User: A binder here faces a patch of loops and strands where greasy side chains lie among charged ones, so it must cover the former while accommodating the latter. The target is a fibronectin type III domain-containing protein from Methylobacterium, possibly just one domain of it.

Target sequence: MQLKPNMTVIEGQAKSVDPAPDGWGETVEFAVEQSGPADGYSDFLKASPGSTVTMFTAEPGTVQPGLSYTVTASVLGGPTGERVVLQDVKAKDR

Starting nanobody: QVQLQESGGGLVQAGGSLRLSCAASEHISSRGAMGWFRQAPGKEREFVAAIFLRRGITYYADSVKGRFTISRDNAKRTQYLQMSSLKPEDTAVYYCAARMVRRYGGINYEEDYWGQGTQVTVSS

In silico complex, binder last:
Amino acid sequence: MQLKPNMTVIEGQAKSVDPAPDGWGETVEFAVEQSGPADGYSDFLKASPGSTVTMFTAEPGTVQPGLSYTVTASVLGGPTGERVVLQDVKAKDR
Amino acid sequence: QVQLQESGGGLVQAGGSLRLSCAASEHISSRGAMGWFRQAPGKEREFVAAIFLRRGITYYADSVKGRFTISRDNAKRTQYLQMSSLKPEDTAVYYCAARMVRRYGGINYEEDYWGQGTQVTVSS
């Protein structure tokens, strides 16, 4: 399922990482410190500092709870509707 | 489109072993995953095992941990589910699954593909 090209850069901290309910990935609760559109993309999240974004990743081990990251994420279609999908990850203090 | 073909199902006595195989019609990228789900009559499909290809991480349902092992060959087109210490409650249709990562417009998307299923029956 395709939406308009969107990608948001988010700086913040992974607060929790849990197996997705079907075992087919992980769900990340990500506390937002800063957010804005990636160059050349729309920002469909518009996440406010201090908010939490629930993100899905199909690649376990991409983030760890308690650590800080700069990530990119996109709003994409999923099995049960639109969801925020983690695209790329860079650790801030590693 | 990715096509998946399971084999290796059958009838086995409790305590026995079976090895399921799943062949994919194309290479699964390193950011993808391969896995198995199962569905017993009158129950919903449930997750069994997955191998996530980039880091080689494996996940197992609690009901199969220590008894089942998922693996893949070096070509990454075939995965296997080695089932040991089988119990009657393992009786189900087992489905091979693959998750592909496709890139469009600079964005990665997941696409899931399913096999037709293979019957595993564990007698008491």
């Amino acid at each position: 399922m395709q939406l308009k090209p969107n990608m948001t850069v988010i700086e913040g901290q992974a607060k929790s990482v849990d197996p997705a309910p079907d075992g087919w990935g992980e769900t990340v609760e990500f506390a937002v410190e800063q957010s804005g559109p990636a160059d050349g993309y729309s920002d469909f999240l518009k996440a406010s500092p201090g908010s939490t974004v629930t993100m899905f990743t199909a690649e376990p081990g991409t983030v760890q709870p308690g650590l800080s990251y700069t990530v990119t994420a996109s709003v994409l279609g999923g099995p049960t509707g639109e969801r925020v999908v983690l695209q790329d990850v860079k650790a801030k203090d590693r | 489109q990715v096509q998946l073909q399971e084999s290796g199902g059958g009838l086995v006595q409790a305590g026995g072993s079976l090895r399921l195989s799943c062949a994919a019609s194309e290479h699964i990228s390193s950011r993808g995953a391969m896995g198995w789900f199962r569905q017993a009559p009158g129950k919903e499909r449930e997750f069994v095992a997955a191998i996530f290809l980039r880091r080689g991480i494996t996940y197992y349902a609690d009901s199969v941990k220590g008894r089942f092992t998922i693996s893949r060959d070096n070509a990454k087109r075939t995965q296997y589910l080695q089932m040991s210490s089988l119990k009657p409650e393992d009786t189900a249709v087992y489905y091979c699954a693959a998750r592909m990562v496709r890139r469009y417009g600079g964005i990665n998307y997941e696409e899931d593909y399913w096999g037709q299923g293979t019957q595993v029956t564990v007698s008491s």

How do they fit together?

Reply: All structures and outcomes here are computed, with no affinity measured. Numbering runs sequentially along each chain rather than by an antibody scheme. The binder's A33, F37, A50, F52, A97 and R99 surround the target's W24. Binder R31 and R54 pair with target E59, while I107 and Y109 in CDR3 rest against target L76.

User: The first step swaps the binder's A to P at position 33, F to V at 52 and I to H at 57. What happens?

Reply: Predicted binding is much weaker. P33 keeps target W24 and adds A58, but in CDR2, V52 retains only target P60, losing W24 and G25, and H57 scarcely reaches P60. Lost nonpolar cover is a plausible cause, though no single swap can be blamed. The start remains the running best.

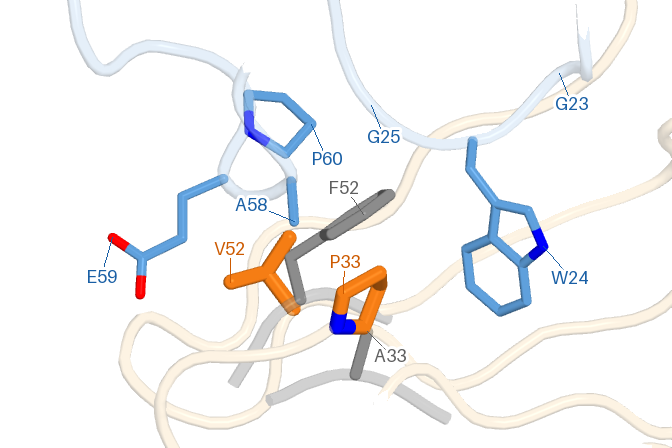
Swaps at positions 52 and 33 near target W24, A58 and P60, with old side chains gray, new ones orange and target residues blue. Dashes in these pictures mark polar contacts in a single prediction; the description keeps to bonds found in a majority of the models.

User: What about Y to L at position 104, in CDR3?

Reply: Predicted binding is essentially unchanged, and the swap is not kept. Tyrosine only grazes target Q2 and leucine makes no lasting contact, so the ring seems to contribute little.

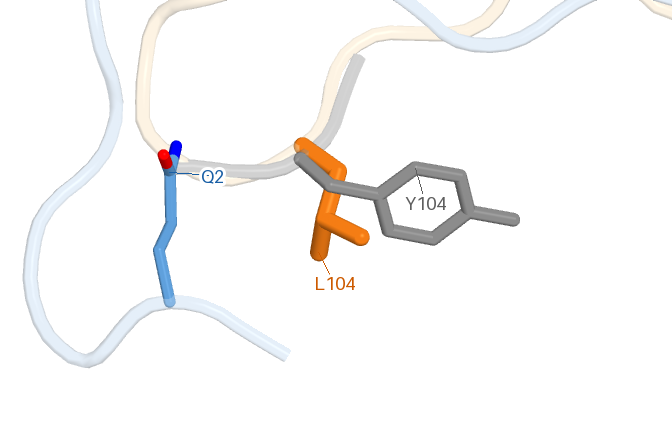
Y to L at position 104, beside target Q2.

User: And I to L at position 57, Y to N at 104 and D to G at 112?

Reply: Together they are expected to hurt, so they are dropped. L57 sits more loosely on target P60, N104 still skims Q2, and G112 gives up a faint contact with W24. Binder R99 also loses its hydrogen bond to the target's W24 backbone, suggesting a disturbance beyond the swapped positions.

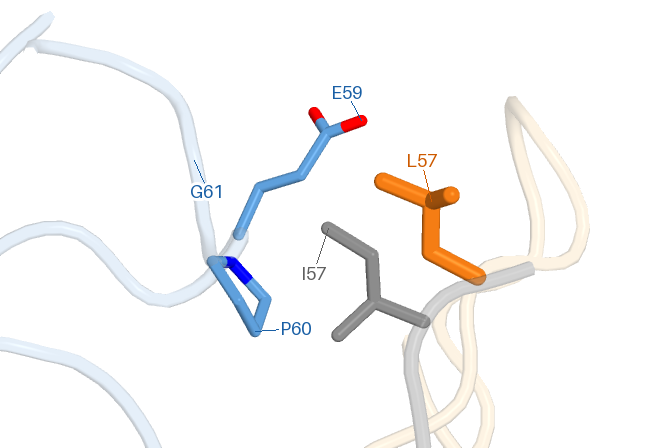
I to L at position 57, near target E59, P60 and G61.

User: How does G to F at position 35, in CDR1, fare?

Reply: It is predicted to impair binding severely and is discarded. Glycine lies just within reach of target W24, and with phenylalanine the complex cannot be modelled reliably. There is probably no room for a ring here.

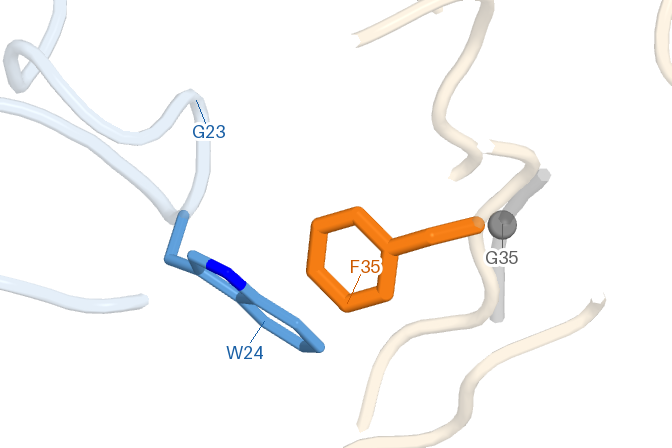
G to F at position 35, by target G23 and W24.

User: Suppose we swap I to V at position 57, N to Q at 108 and Y to F at 109.

Reply: Predicted binding is weaker, leaving the running best as it is. V57 still meets target P60, and Q108 preserves the backbone hydrogen bond to target Q87. The visible loss is F109's looser fit against target L76, although its share is not isolated.

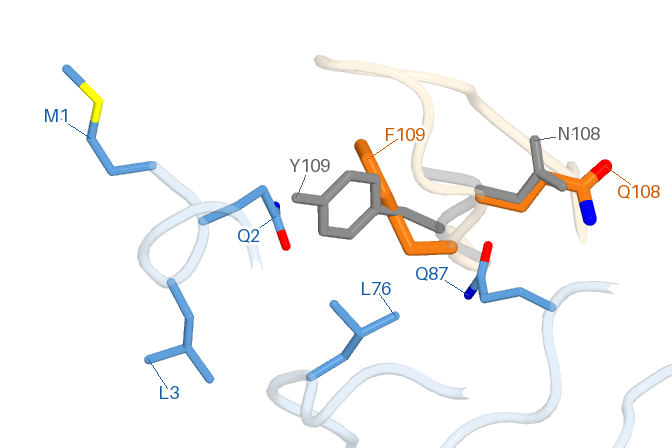
Swaps at positions 108 and 109, near target L76 and Q87.

User: What does E to I at position 110, in CDR3, do?

Reply: It is predicted to improve binding and becomes the running best. Glutamate lies against target A58 and forms a salt bridge with R83. Isoleucine gives up that bridge, keeps A58 and adds target F56. Burying nonpolar surface appears to be worth more here than an ion pair, whose partners must shed water to meet.

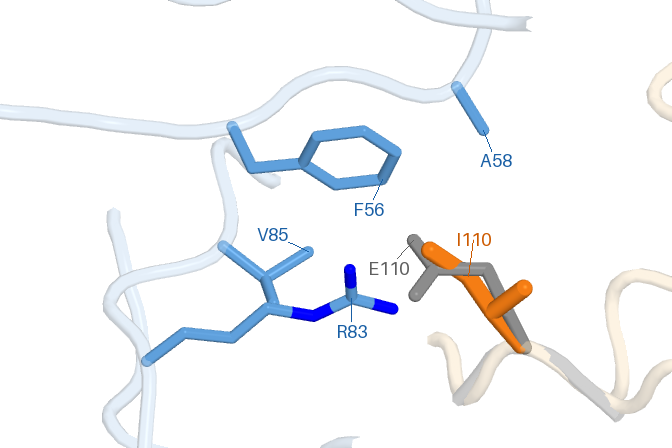
E to I at position 110, among target F56, A58, R83 and V85.

User: On that design, what about N to A at position 108?

Reply: It is expected neither to help nor to hurt, so N108 stays. The hydrogen bond to target Q87 comes from the binder's backbone, which alanine supplies equally well. A new salt bridge from binder R103 to target D88 brings no evident gain.

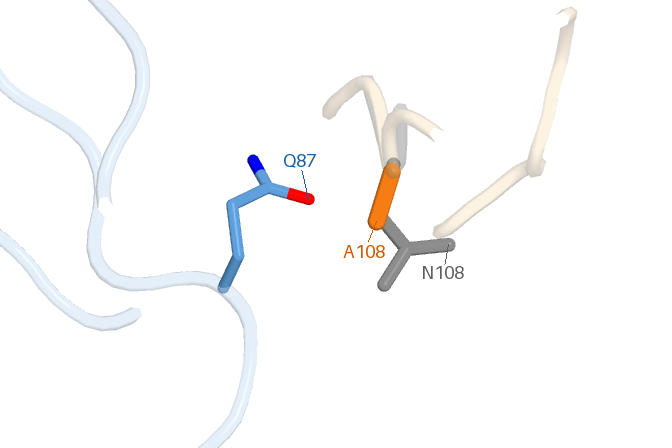
N to A at position 108, beside target Q87.

User: Take A to P at position 33, G to Y at 105 and Y to W at 109.

Reply: This set is expected to hurt badly and is left behind. Locally it looks harmless: P33 keeps target W24, W109 keeps L76, and Y105 adds P5 while holding its backbone bond to Y41. Elsewhere, binder R31, F52 and I57 lose target E59, G25 and P60 respectively. Proline might distort CDR1, but it is never tested alone.

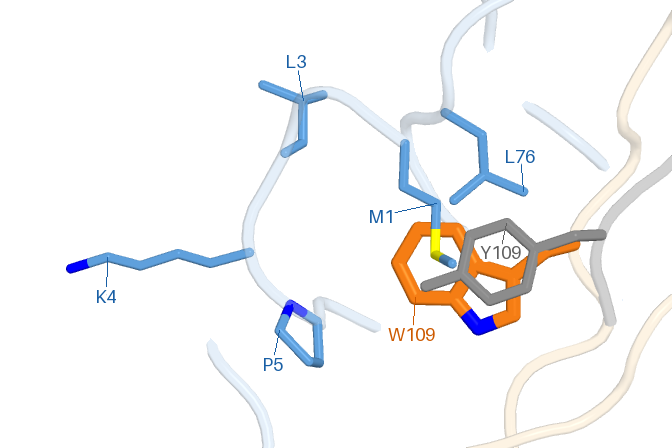
Y to W at position 109, near target P5 and L76.

User: And A to R at position 97, in CDR3?

Reply: Predicted binding stays about level, and the swap is not adopted. Arginine keeps alanine's contact with target W24 and adds a hydrogen bond to the D22 backbone. Binder R99 loses its own bond to W24, among other losses, so the changes may cancel.

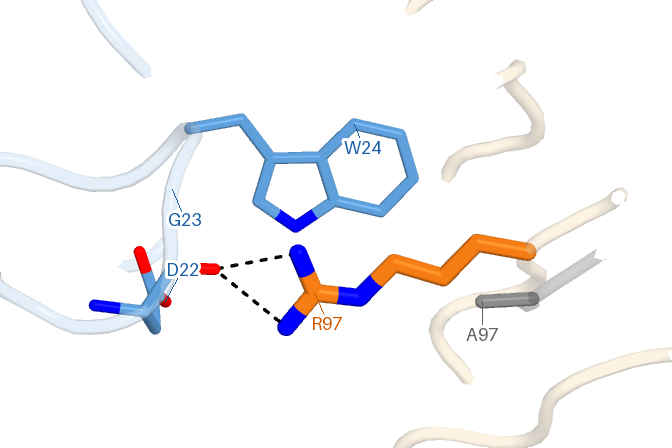
A to R at position 97, near target D22, G23 and W24.

User: What follows from M to S at position 34, G to D at 35 and R to H at 55?

Reply: Far weaker predicted binding, so none is kept. Positions 34 and 35 lose their light contact with target W24, and H55 lacks the salt bridge that R55 makes with target E59 in the running best. Binder A50 also leaves W24. Aspartate may fit poorly in the seemingly cramped space at 35.

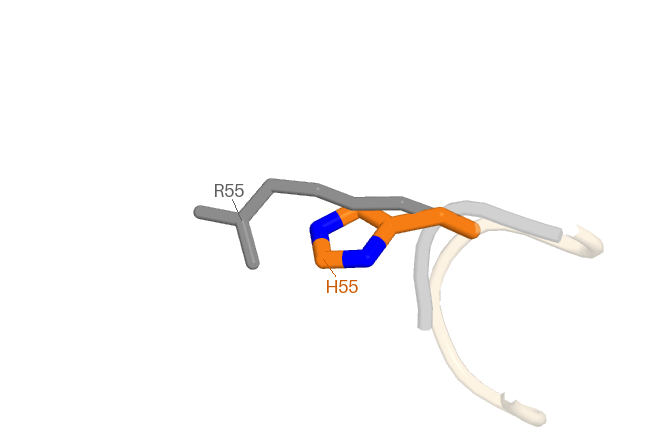
R to H at position 55, with the old binder laid onto the new pose and no target residue close enough to draw.

User: How about R to E at position 54, R to I at 55 and R to K at 99?

Reply: The combination is predicted to impair binding and is set aside. Both CDR2 salt bridges to target E59 disappear. K99 still lies on target W24 but lacks arginine's hydrogen bond to its backbone. Either loss could matter.

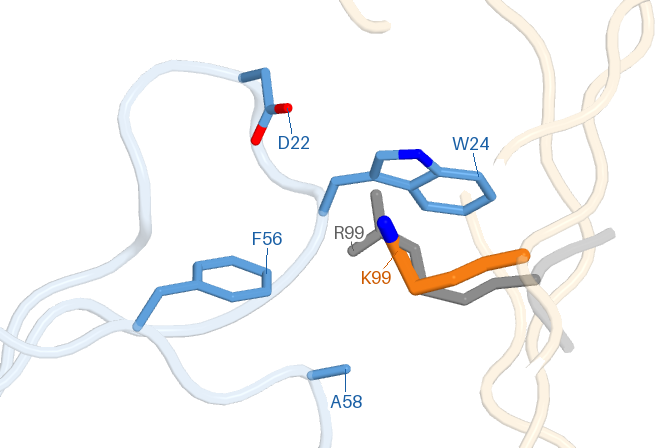
R to K at position 99, among target D22, W24, F56 and A58.

User: What about E to T at position 111, in CDR3?

Reply: Predicted binding is stronger, making this the running best. Neither residue holds a steady contact with the target, so the effect seems indirect. Binder F37, F47 and F52 gain target G23, W24 and E59 respectively, while a few contacts, including binder R31's salt bridge, go. Removing a negative charge may suit this partly acidic site.

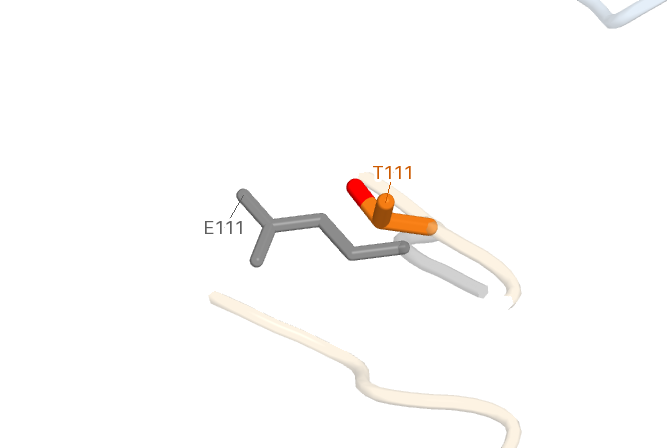
E to T at position 111, with no target residue close enough to draw.

User: And M to L at position 34?

Reply: No real change in binding is predicted, so the running best stands. Both nonpolar side chains only brush target W24.

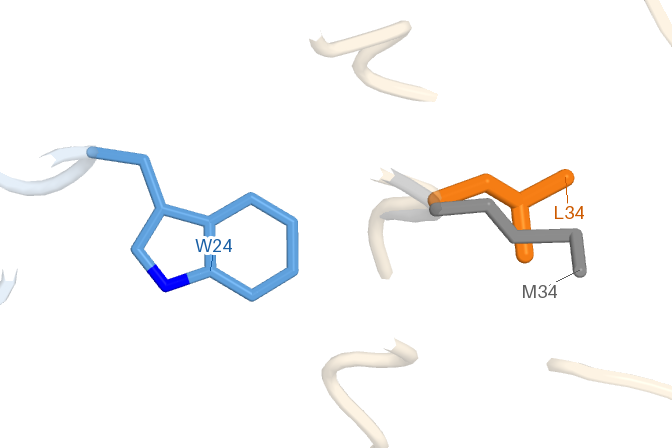
M to L at position 34, near target W24.

User: Now combine M to L at position 34 with Y to D at 59 and M to Q at 100.

Reply: These are expected to help, and all three join the running best. L34 still brushes target W24, binder D59 gives up tyrosine's contact with target P60, and position 100 stays clear of the target. Binder D112 gains a hydrogen bond to W24. Since L34 alone is neutral, the other swaps probably matter, but their own contacts do not explain the gain.

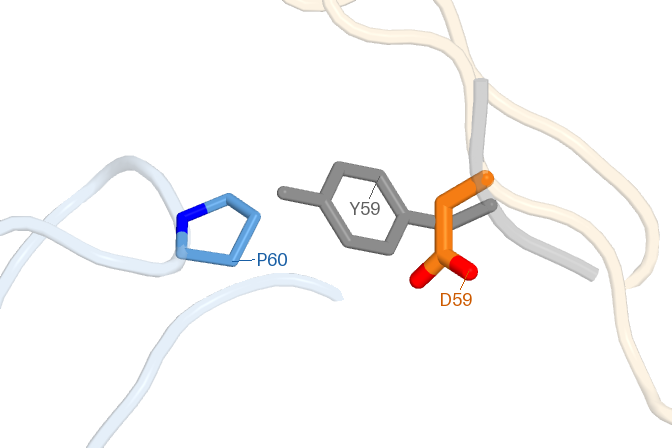
Y to D at position 59, near target P60.

User: What does R to H at position 99 do?

Reply: It is predicted to impair binding sharply, so arginine stays. In the running best, R99 forms a salt bridge with target D22, lies against W24 and A58, and hydrogen bonds to the A58 backbone. Histidine contacts only W24, and binder D112 loses its bond there. Shorter and mostly uncharged, histidine apparently cannot span these partners.

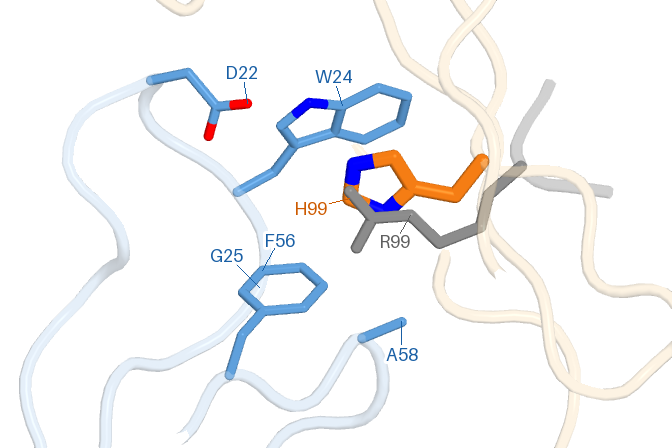
R to H at position 99, among target D22, W24 and A58.

User: Consider G to I at position 35, R to W at 54 and Y to L at 109.

Reply: Predicted binding is far weaker, and the set is rejected. No trustworthy pose emerges, so new contacts cannot be read. The swaps remove the arginine paired with target E59 and the ring on target L76, and add bulk at 35, where phenylalanine alone is already predicted to hurt badly.

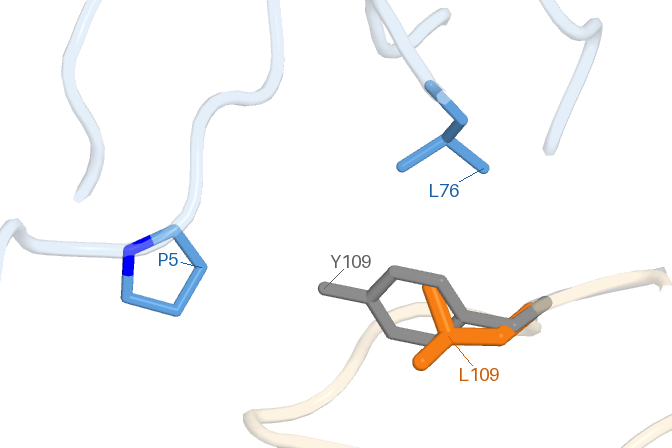
Y to L at position 109, near target P5 and L76.

User: And R to S at position 54, D to Y at 59 and N to P at 108?

Reply: They are expected to hurt greatly and are not carried forward. S54 reduces the salt bridge with target E59 to a hydrogen bond, while binder Y59 regains target P60. P108 touches target Q87 but loses the backbone bond, plausibly because proline has no amide hydrogen to donate.

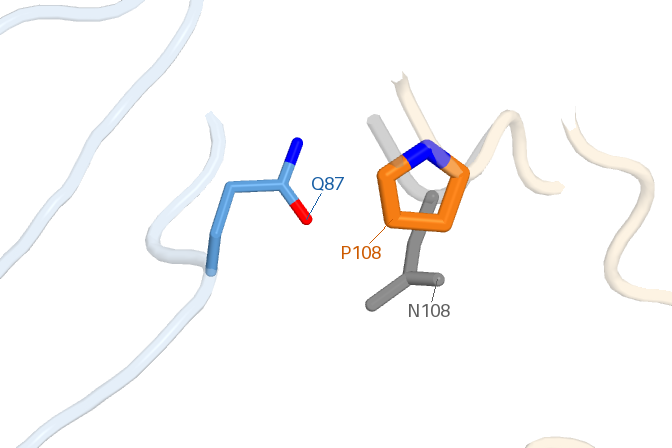
N to P at position 108, beside target Q87.

User: What about R to S at position 99, I to V at 107 and Y to E at 109?

Reply: Predicted binding falls steeply, with no dependable pose, so the running best holds. Serine lacks R99's reach and charge, valine trims a side chain that contacts target P5, M7, Y41 and L76, and glutamate puts a charge where tyrosine covers L76. Their separate costs are unknown.

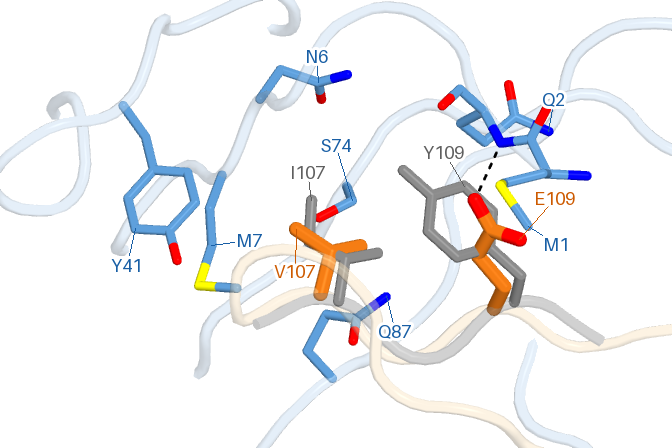
Swaps at positions 107 and 109, near target M7, Y41 and Q87.

User: Which design is best overall, and what does this target want?

Reply: The best carries M to L at position 34, Y to D at 59, M to Q at 100, E to I at 110 and E to T at 111. Its modelled interface is confident, and its predicted binding is much stronger than the start's.

Final sequence: QVQLQESGGGLVQAGGSLRLSCAASEHISSRGALGWFRQAPGKEREFVAAIFLRRGITDYADSVKGRFTISRDNAKRTQYLQMSSLKPEDTAVYYCAARQVRRYGGINYITDYWGQGTQVTVSS

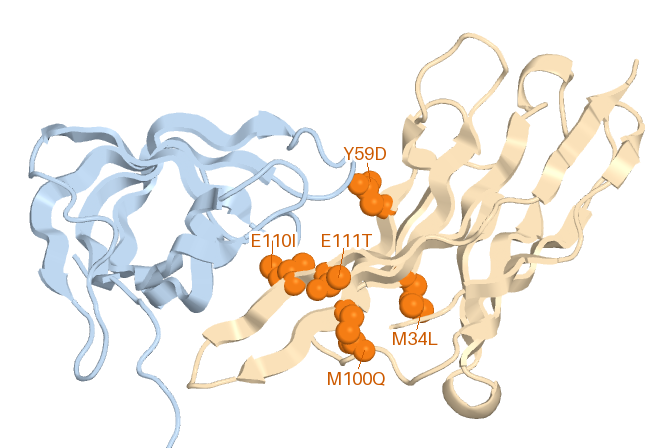
The final complex, with the target pale blue, the binder pale orange and side chains that differ from the start as orange spheres.

The predictions favor enclosing target W24 with the binder's aromatic F37, F47 and F52 and small A33 and A50, with glycine at 35 and arginine at 99 reaching target D22 and A58. They favor isoleucine over glutamate at 110 and threonine over glutamate at 111. Less certainly, since these positions change only in groups, they favor arginines at 54 and 55 facing target E59, and I107 and Y109 covering target L76. Position 108 accepts alanine, apparently needing only its backbone bond to target Q87. The things to avoid are bulk at 35, a shorter side chain at 99, and probably proline at 33 or 108.